User: I am looking at an 85-residue minibinder designed against chorismate mutase.

Target: MSTVVVQHCDTMADVRRHIDALDDRIVALLAERSGYVAQAARIKQRADQVYDQARIDFIIDRVRAQARQAGAPEAVMEATYRAMIAAFIEFEQGEFARLKEGAGS

Starting design: SPMTAEELIERLAEEQFRISQARNLRQLFRAGRRFKGYYREVMRRFGETDPAAKREALGLFEISGIMFNRQRARHIAAEARRRRQ

This is the structural model for those sequences.
Amino acid sequence: MSTVVVQHCDTMADVRRHIDALDDRIVALLAERSGYVAQAARIKQRADQVYDQARIDFIIDRVRAQARQAGAPEAVMEATYRAMIAAFIEFEQGEFARLKEGAGS
Amino acid sequence: SPMTAEELIERLAEEQFRISQARNLRQLFRAGRRFKGYYREVMRRFGETDPAAKREALGLFEISGIMFNRQRARHIAAEARRRRQ
Repeated sequence: MSTVVVQHCDTMADVRRHIDALDDRIVALLAERSGYVAQAARIKQRADQVYDQARIDFIIDRVRAQARQAGAPEAVMEATYRAMIAAFIEFEQGEFARLKEGAGS
Repeated sequence: SPMTAEELIERLAEEQFRISQARNLRQLFRAGRRFKGYYREVMRRFGETDPAAKREALGLFEISGIMFNRQRARHIAAEARRRRQ
């Protein structure tokens, strides 16, 4: 795991500049994640397979451990990932419906 | 005969999918009511005796609630737009 380095900021303008740059990178990573989630939707055979509690639990446990190792706030990381997972489950369900509509024709 | 815990969990996941695909508020609230009915049944029958079923039902309930609220807001906004046009 790479060392996390946070530069000291003296102004809110500097803080926001760094956060905005990080958000650009985060969006790119989530776009990539959405591509793999769309493939999961293609591979699954039934809509009720999209929700997977065991997989959700695995992701959250892993993220909490990674947050501890990085010195990041675990509770913030978990809450962020739970909201993200909910959004991606909904996205995957939409992708599943779209693909079945095309195949069922 | 009564549904098993696994069958009830499957019905919860099916209603979550219907929530995500609802085309209007009527469909949305119908799926929400069915979801809540199955959720109450899981918790009543298995909430103290089947920790895995309880865990899964709670997870489904949390995520379905987030989806329901988002879908409700979306459909309300869509209806408001149609009334203005």

How does the design sit on the target?

Model: It makes contact through two helices. On binder helix 1, F17 rests against target A47, Q93, F96 and A97, while Q16 and S20 hydrogen-bond to target Q93. Binder helix 3 runs from target Y51, Q53 and D57 across to A86, I89 and E90. Every structure here, and every gain, loss or neutral effect, is a computed estimate rather than a measurement. Each trial is built on, and compared with, the incumbent, the best design so far.

User: What does the binder swap E62->R do?

Model: Computed binding goes down. Binder E62, on helix 3, only grazes target R82, and the variant cannot be placed with confidence. Putting a positive side chain near that arginine may cause repulsion. The starting design remains the incumbent.

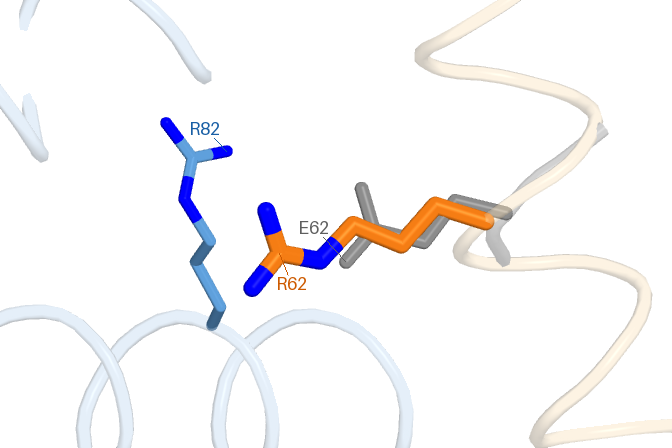
Binder E62->R beside target R82, with the old side chain gray, the new one orange and target residues blue. In every panel, a dashed line is a polar contact in that particular model; the description keeps to bonds found in a majority of the models.

User: And E14->Q together with E62->R?

Model: The pair is a predicted loss, with no reliable pose. On helix 1, E14->Q removes a negative charge near the acidic target D48, which sounds helpful. But E62->R is already unfavorable alone, so the effect of the glutamine cannot be separated out.

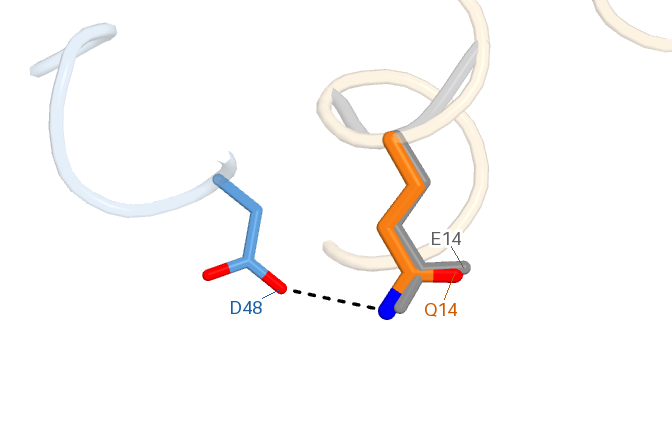
Binder E14->Q near target D48.

User: How does R55->W fare?

Model: It is predicted to bind worse. Binder R55, on helix 3, forms a salt bridge with target D57. Tryptophan is bulky and uncharged, so losing that pairing is a likely cause, though the modelled complex is too uncertain to show where the ring goes.

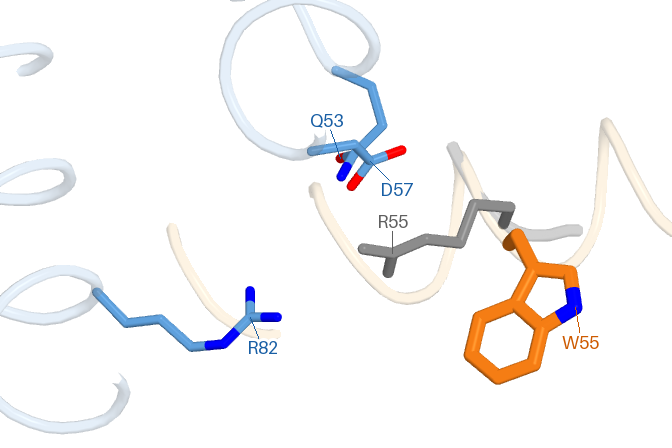
Binder R55->W with target Q53, D57 and R82.

User: What about Q71->R, further along that helix?

Model: Computed binding is about level. The hydrogen bond from binder Q71 to target E90 becomes a salt bridge, while binder Q21 loses touch with target A97. Binder R70 already pairs with that glutamate, so a second arginine may add little. The swap is not kept.

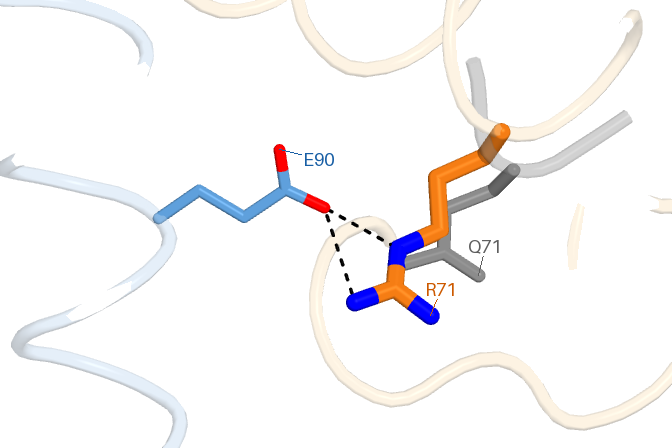
Binder Q71->R next to target E90.

User: Suppose F17->T and L60->F come together.

Model: That is computed to be unfavorable, and no dependable pose emerges. In the incumbent, binder F17 lies against target A47, Q93, F96 and A97, and binder L60 meets target Y51 through packing and a backbone hydrogen bond. Threonine may be too small for the first site, or phenylalanine too big for the second, but this trial cannot tell which.

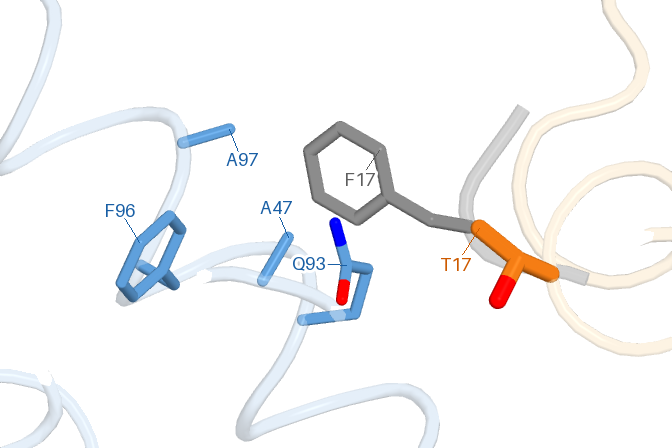
Binder F17->T among target A47, Q93, F96 and A97.

User: What happens with E10->H?

Model: The prediction hardly moves. Binder E10, on helix 1, holds a negative charge close to target D48, and histidine replaces that with a hydrogen bond to the same residue. The chemistry looks friendlier, so the contacts do not explain the tie. The incumbent keeps E10.

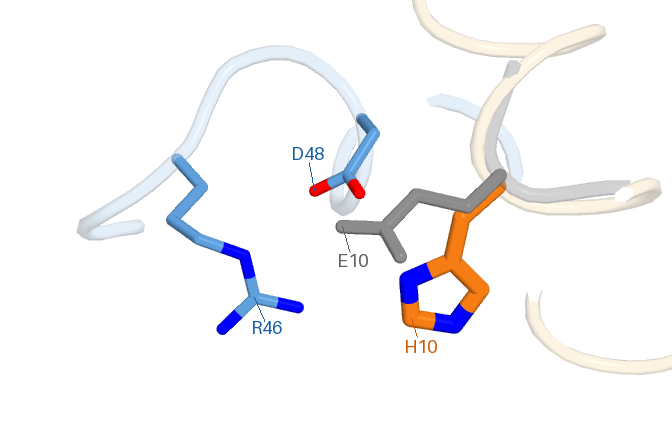
Binder E10->H with target R46 and D48.

User: And Q21->R with G32->A?

Model: They are computed to be roughly neutral and are not carried forward. Binder Q21, on helix 1, touches target A97, and arginine reaches target G94 too. Position 32, on binder helix 2, has no lasting target contact either way. Elsewhere, binder Q16 meets target Y51 and binder E62 forms a salt bridge with target R82, but binder A13 and E14 lose their closeness to target D48, and binder F17 leaves target A97. These shifts may offset one another.

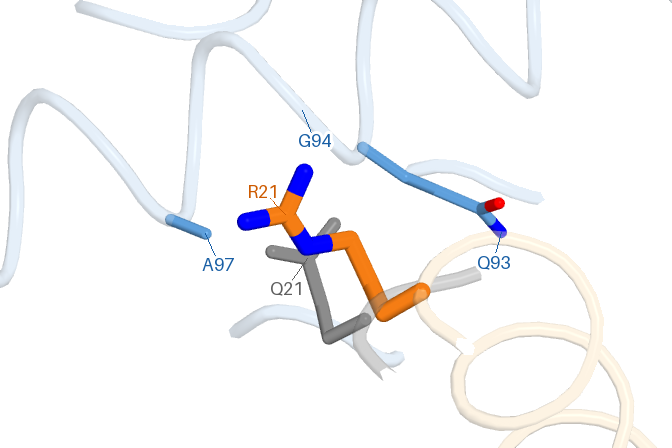
Binder Q21->R alongside target Q93, G94 and A97.

User: What does I63->T give?

Model: It is predicted to bind about as well. Binder I63, on helix 3, sits against target Y51 and A86, and threonine retains both contacts. The two share a beta-branched shape, which may be why the smaller, more polar residue is tolerated. Isoleucine stays.

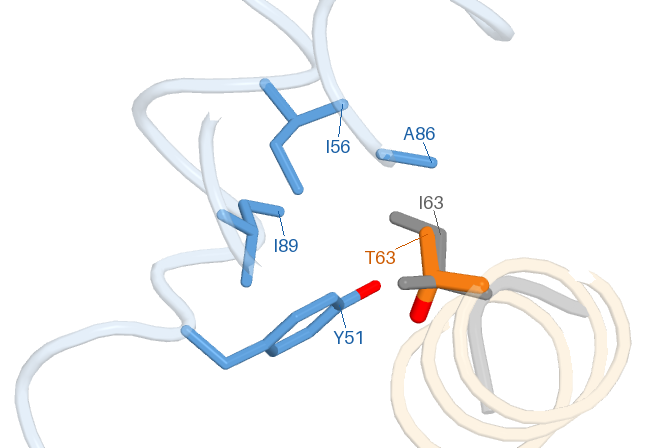
Binder I63->T with target Y51, I56, A86 and I89.

User: How about G59->H?

Model: The result is a predicted loss. Binder G59, on helix 3, makes a backbone hydrogen bond to target Y51. Such a close approach probably leaves little room for a ring, although the histidine variant has no trustworthy pose to confirm crowding.

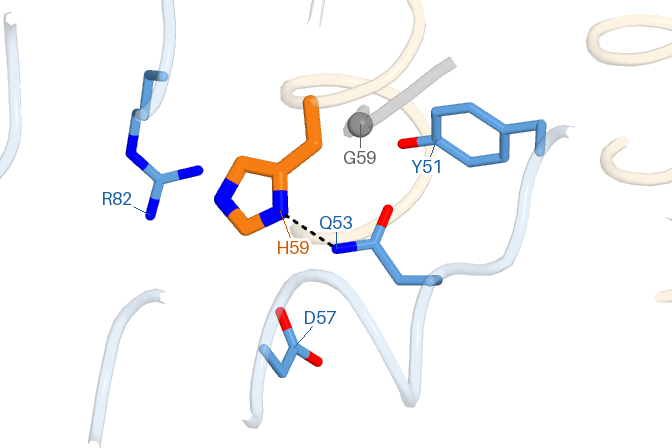
Binder G59->H amid target Y51, Q53, D57 and R82.

User: What comes of A13->K?

Model: Computed binding goes up, and this variant becomes the incumbent. On helix 1, binder A13 touches only target D48, whereas lysine extends to target Y51 as well. Its longer reach may explain the gain, and a positive charge plausibly suits the nearby aspartate, though no salt bridge appears. Binder E14 also ceases to lie near target D48, and binder Q21 slips off target A97.

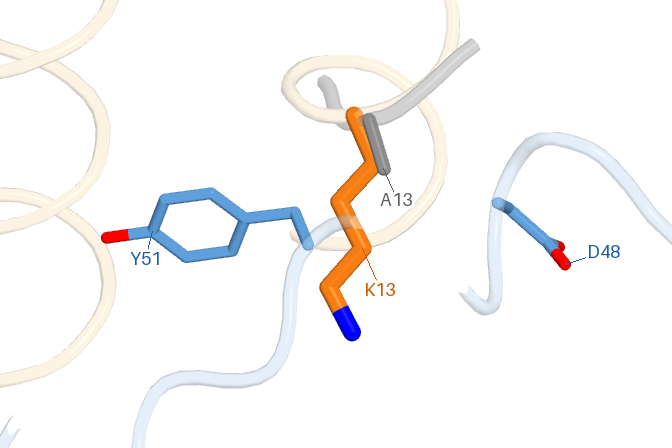
Binder A13->K beside target D48 and Y51.

User: With K13 in place, what does I66->F do?

Model: There is little predicted change. Binder I66, on helix 3, contacts target A86, and the ring covers both A86 and A87. Binder Q21 regains target A97, and binder R70 settles against target E90. The added contacts bring no clear advantage, so the incumbent stands.

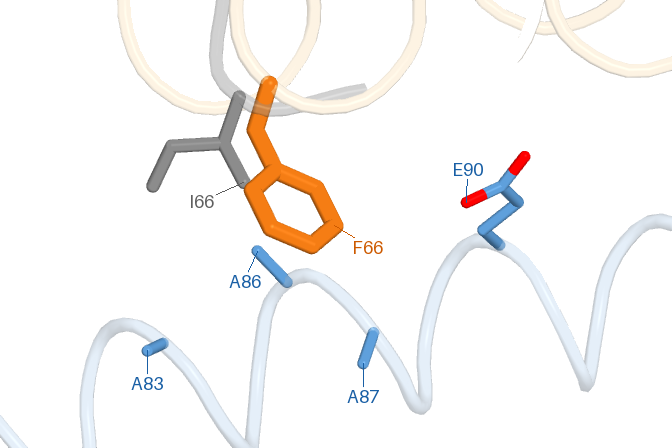
Binder I66->F with target A83, A86, A87 and E90.

User: And Q21->F?

Model: That brings a large predicted loss. In the incumbent, binder Q21 just brushes target Q93, G94 and A97, yet with phenylalanine the complex cannot be modelled confidently. Arginine is tolerated here alongside G32->A, so the trouble may be a rigid, nonpolar ring more than size alone.

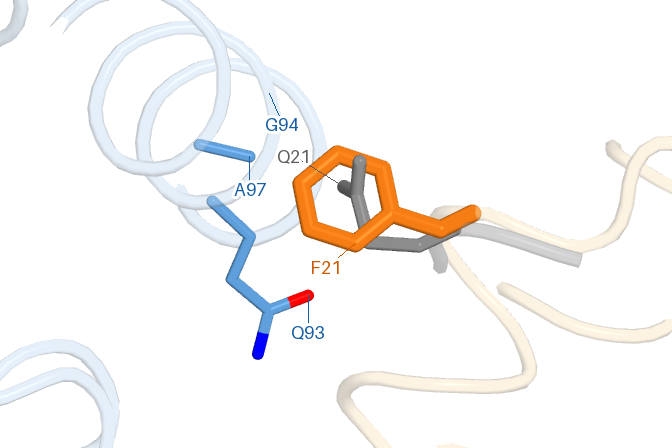
Binder Q21->F near target Q93, G94 and A97.

User: What about L60->F by itself?

Model: Computed binding goes down sharply, leaving no credible pose. Binder L60 nestles against target Y51 and makes a backbone hydrogen bond to it, and a wider side chain may disturb both. This swap could also account for the loss when paired with F17->T, so that trial says little about binder F17.

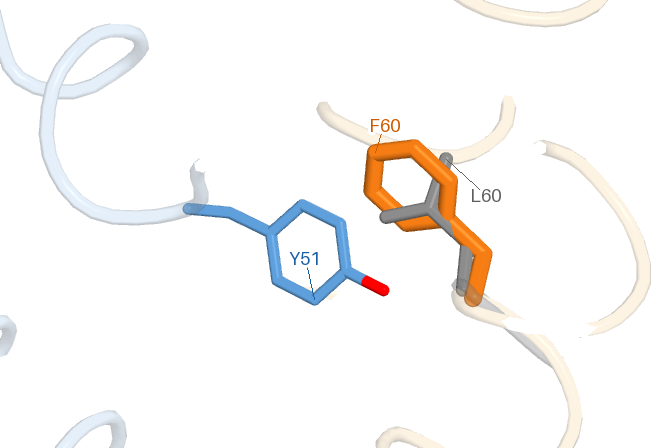
Binder L60->F at target Y51.

User: How does E10->L turn out?

Model: It is computed to be favorable, and L10 joins K13 in the incumbent. Leucine lies against target D48 where glutamate brought a like charge, and binder Q21 again touches target A97. Histidine also removes the negative charge, without a gain in the starting design, so leucine's nonpolar packing may matter beyond charge relief.

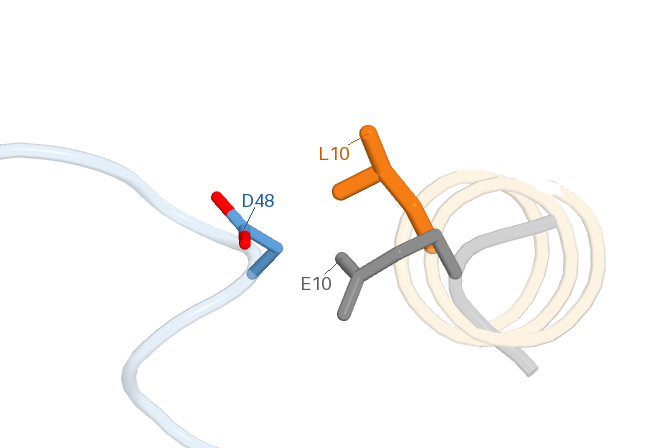
Binder E10->L next to target D48.

User: What is the effect of E56->T?

Model: It gives a predicted gain and is carried forward. Binder E56, on helix 3, scarcely reaches target Q53 in the incumbent, while threonine sits against it. A short, uncharged side chain may fit that spot more closely. The gain comes even though binder R70 loses a contact with target A87.

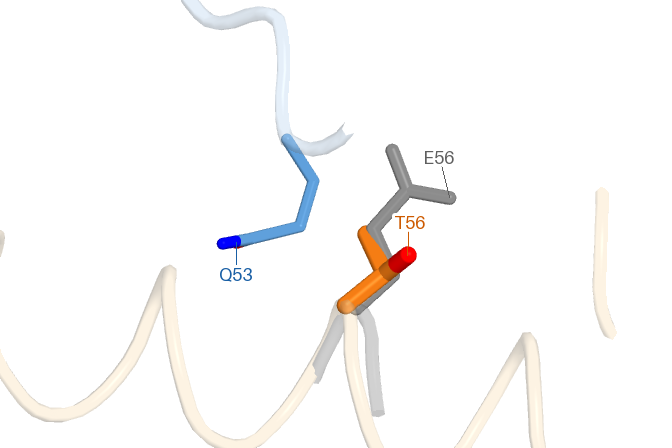
Binder E56->T beside target Q53.

User: What if I63->Y is combined with M67->R?

Model: The variant is predicted to bind worse. Tyrosine keeps the isoleucine's contacts with target Y51, A86 and I89 and adds a hydrogen bond to the backbone of target E90. Arginine, also on helix 3, touches that glutamate as methionine does and adds a salt bridge. However, binder L60 loses its backbone hydrogen bond to target Y51, and binder S20 and I66 lose their packing with target Q93 and A86, respectively. The new polar bonds may come at the expense of the surrounding fit, though neither swap can be singled out.

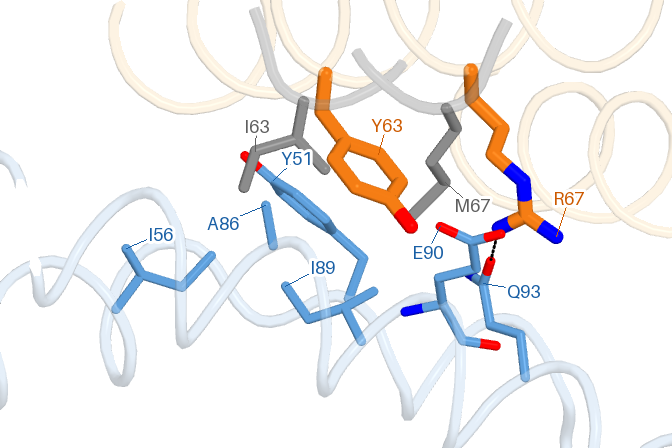
Binder I63->Y and M67->R with target Y51, A86, I89 and E90.

User: And F17->S with I63->W?

Model: Together they are computed to be strongly unfavorable, and the binder's placement becomes uncertain. Serine removes the ring that covers target A47, Q93, F96 and A97, while tryptophan adds bulk where isoleucine meets target Y51, A86 and I89. A gap, crowding or both could be responsible.

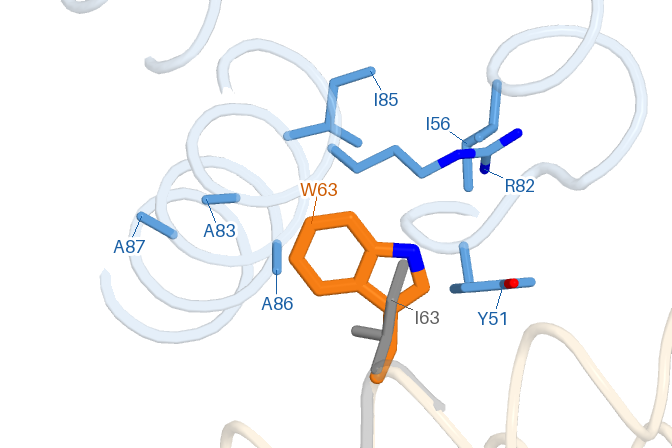
Binder I63->W, overlaid on the incumbent's pose, with target Y51, I56, R82 and A86.

User: What do I66->F and M67->I do together?

Model: Computed binding goes up, and both enter the incumbent. Binder F66 extends the contact with target A86 to A87, and binder I67 rests on target E90 as methionine does. I66->F alone is neutral in an earlier incumbent and M67->I is never tried alone, so the gain may come from isoleucine, the pairing or the changed background.

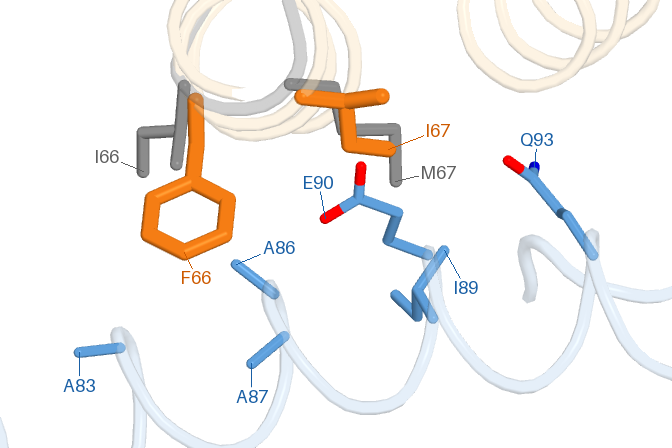
Binder I66->F and M67->I with target A86, A87, I89 and E90.

User: Which design ranks highest overall?

Model: The one carrying E10->L, A13->K, E56->T, I66->F and M67->I. It is predicted to bind far better than the starting design, and its interface is modelled with confidence.

Final design: SPMTAEELILRLKEEQFRISQARNLRQLFRAGRRFKGYYREVMRRFGETDPAAKRTALGLFEISGFIFNRQRARHIAAEARRRRQ

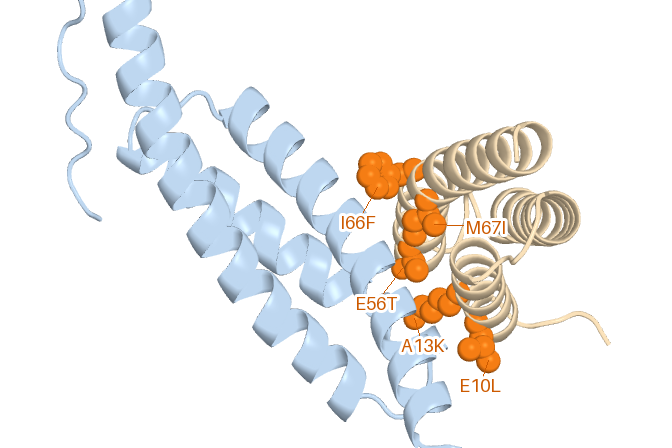
The whole final complex, with the target pale blue, the binder pale orange and side chains that differ from the start as orange spheres.

User: So what does this target want from a binder?

Model: On binder helix 1, the predictions favor nonpolar leucine at 10 against target D48, and long, positive lysine at 13 reaching target D48 and Y51. Binder Q16 and S20 supply hydrogen bonds to target Q93, and F17 covers the neighboring patch, though none of these three is tested alone.

On binder helix 3, they favor R55 paired with target D57, a short neutral T56 against target Q53, and G59 and L60 fitted closely to target Y51. Beta-branched I63 and the nonpolar pair F66 and I67 cover the target helix from A86 to E90, while binder R70 and Q71 give that glutamate polar partners.

The predictions disfavor the rings tried at binder positions 21, 55, 59 and 60, and arginine at 62 near target R82. Large aromatics at binder 63 and small residues at 17 are also suspect, though they appear only in paired swaps. Extra hydrogen bonds or salt bridges to target E90 bring no predicted gain here, so preserving the close fit at target Y51 looks like the higher priority.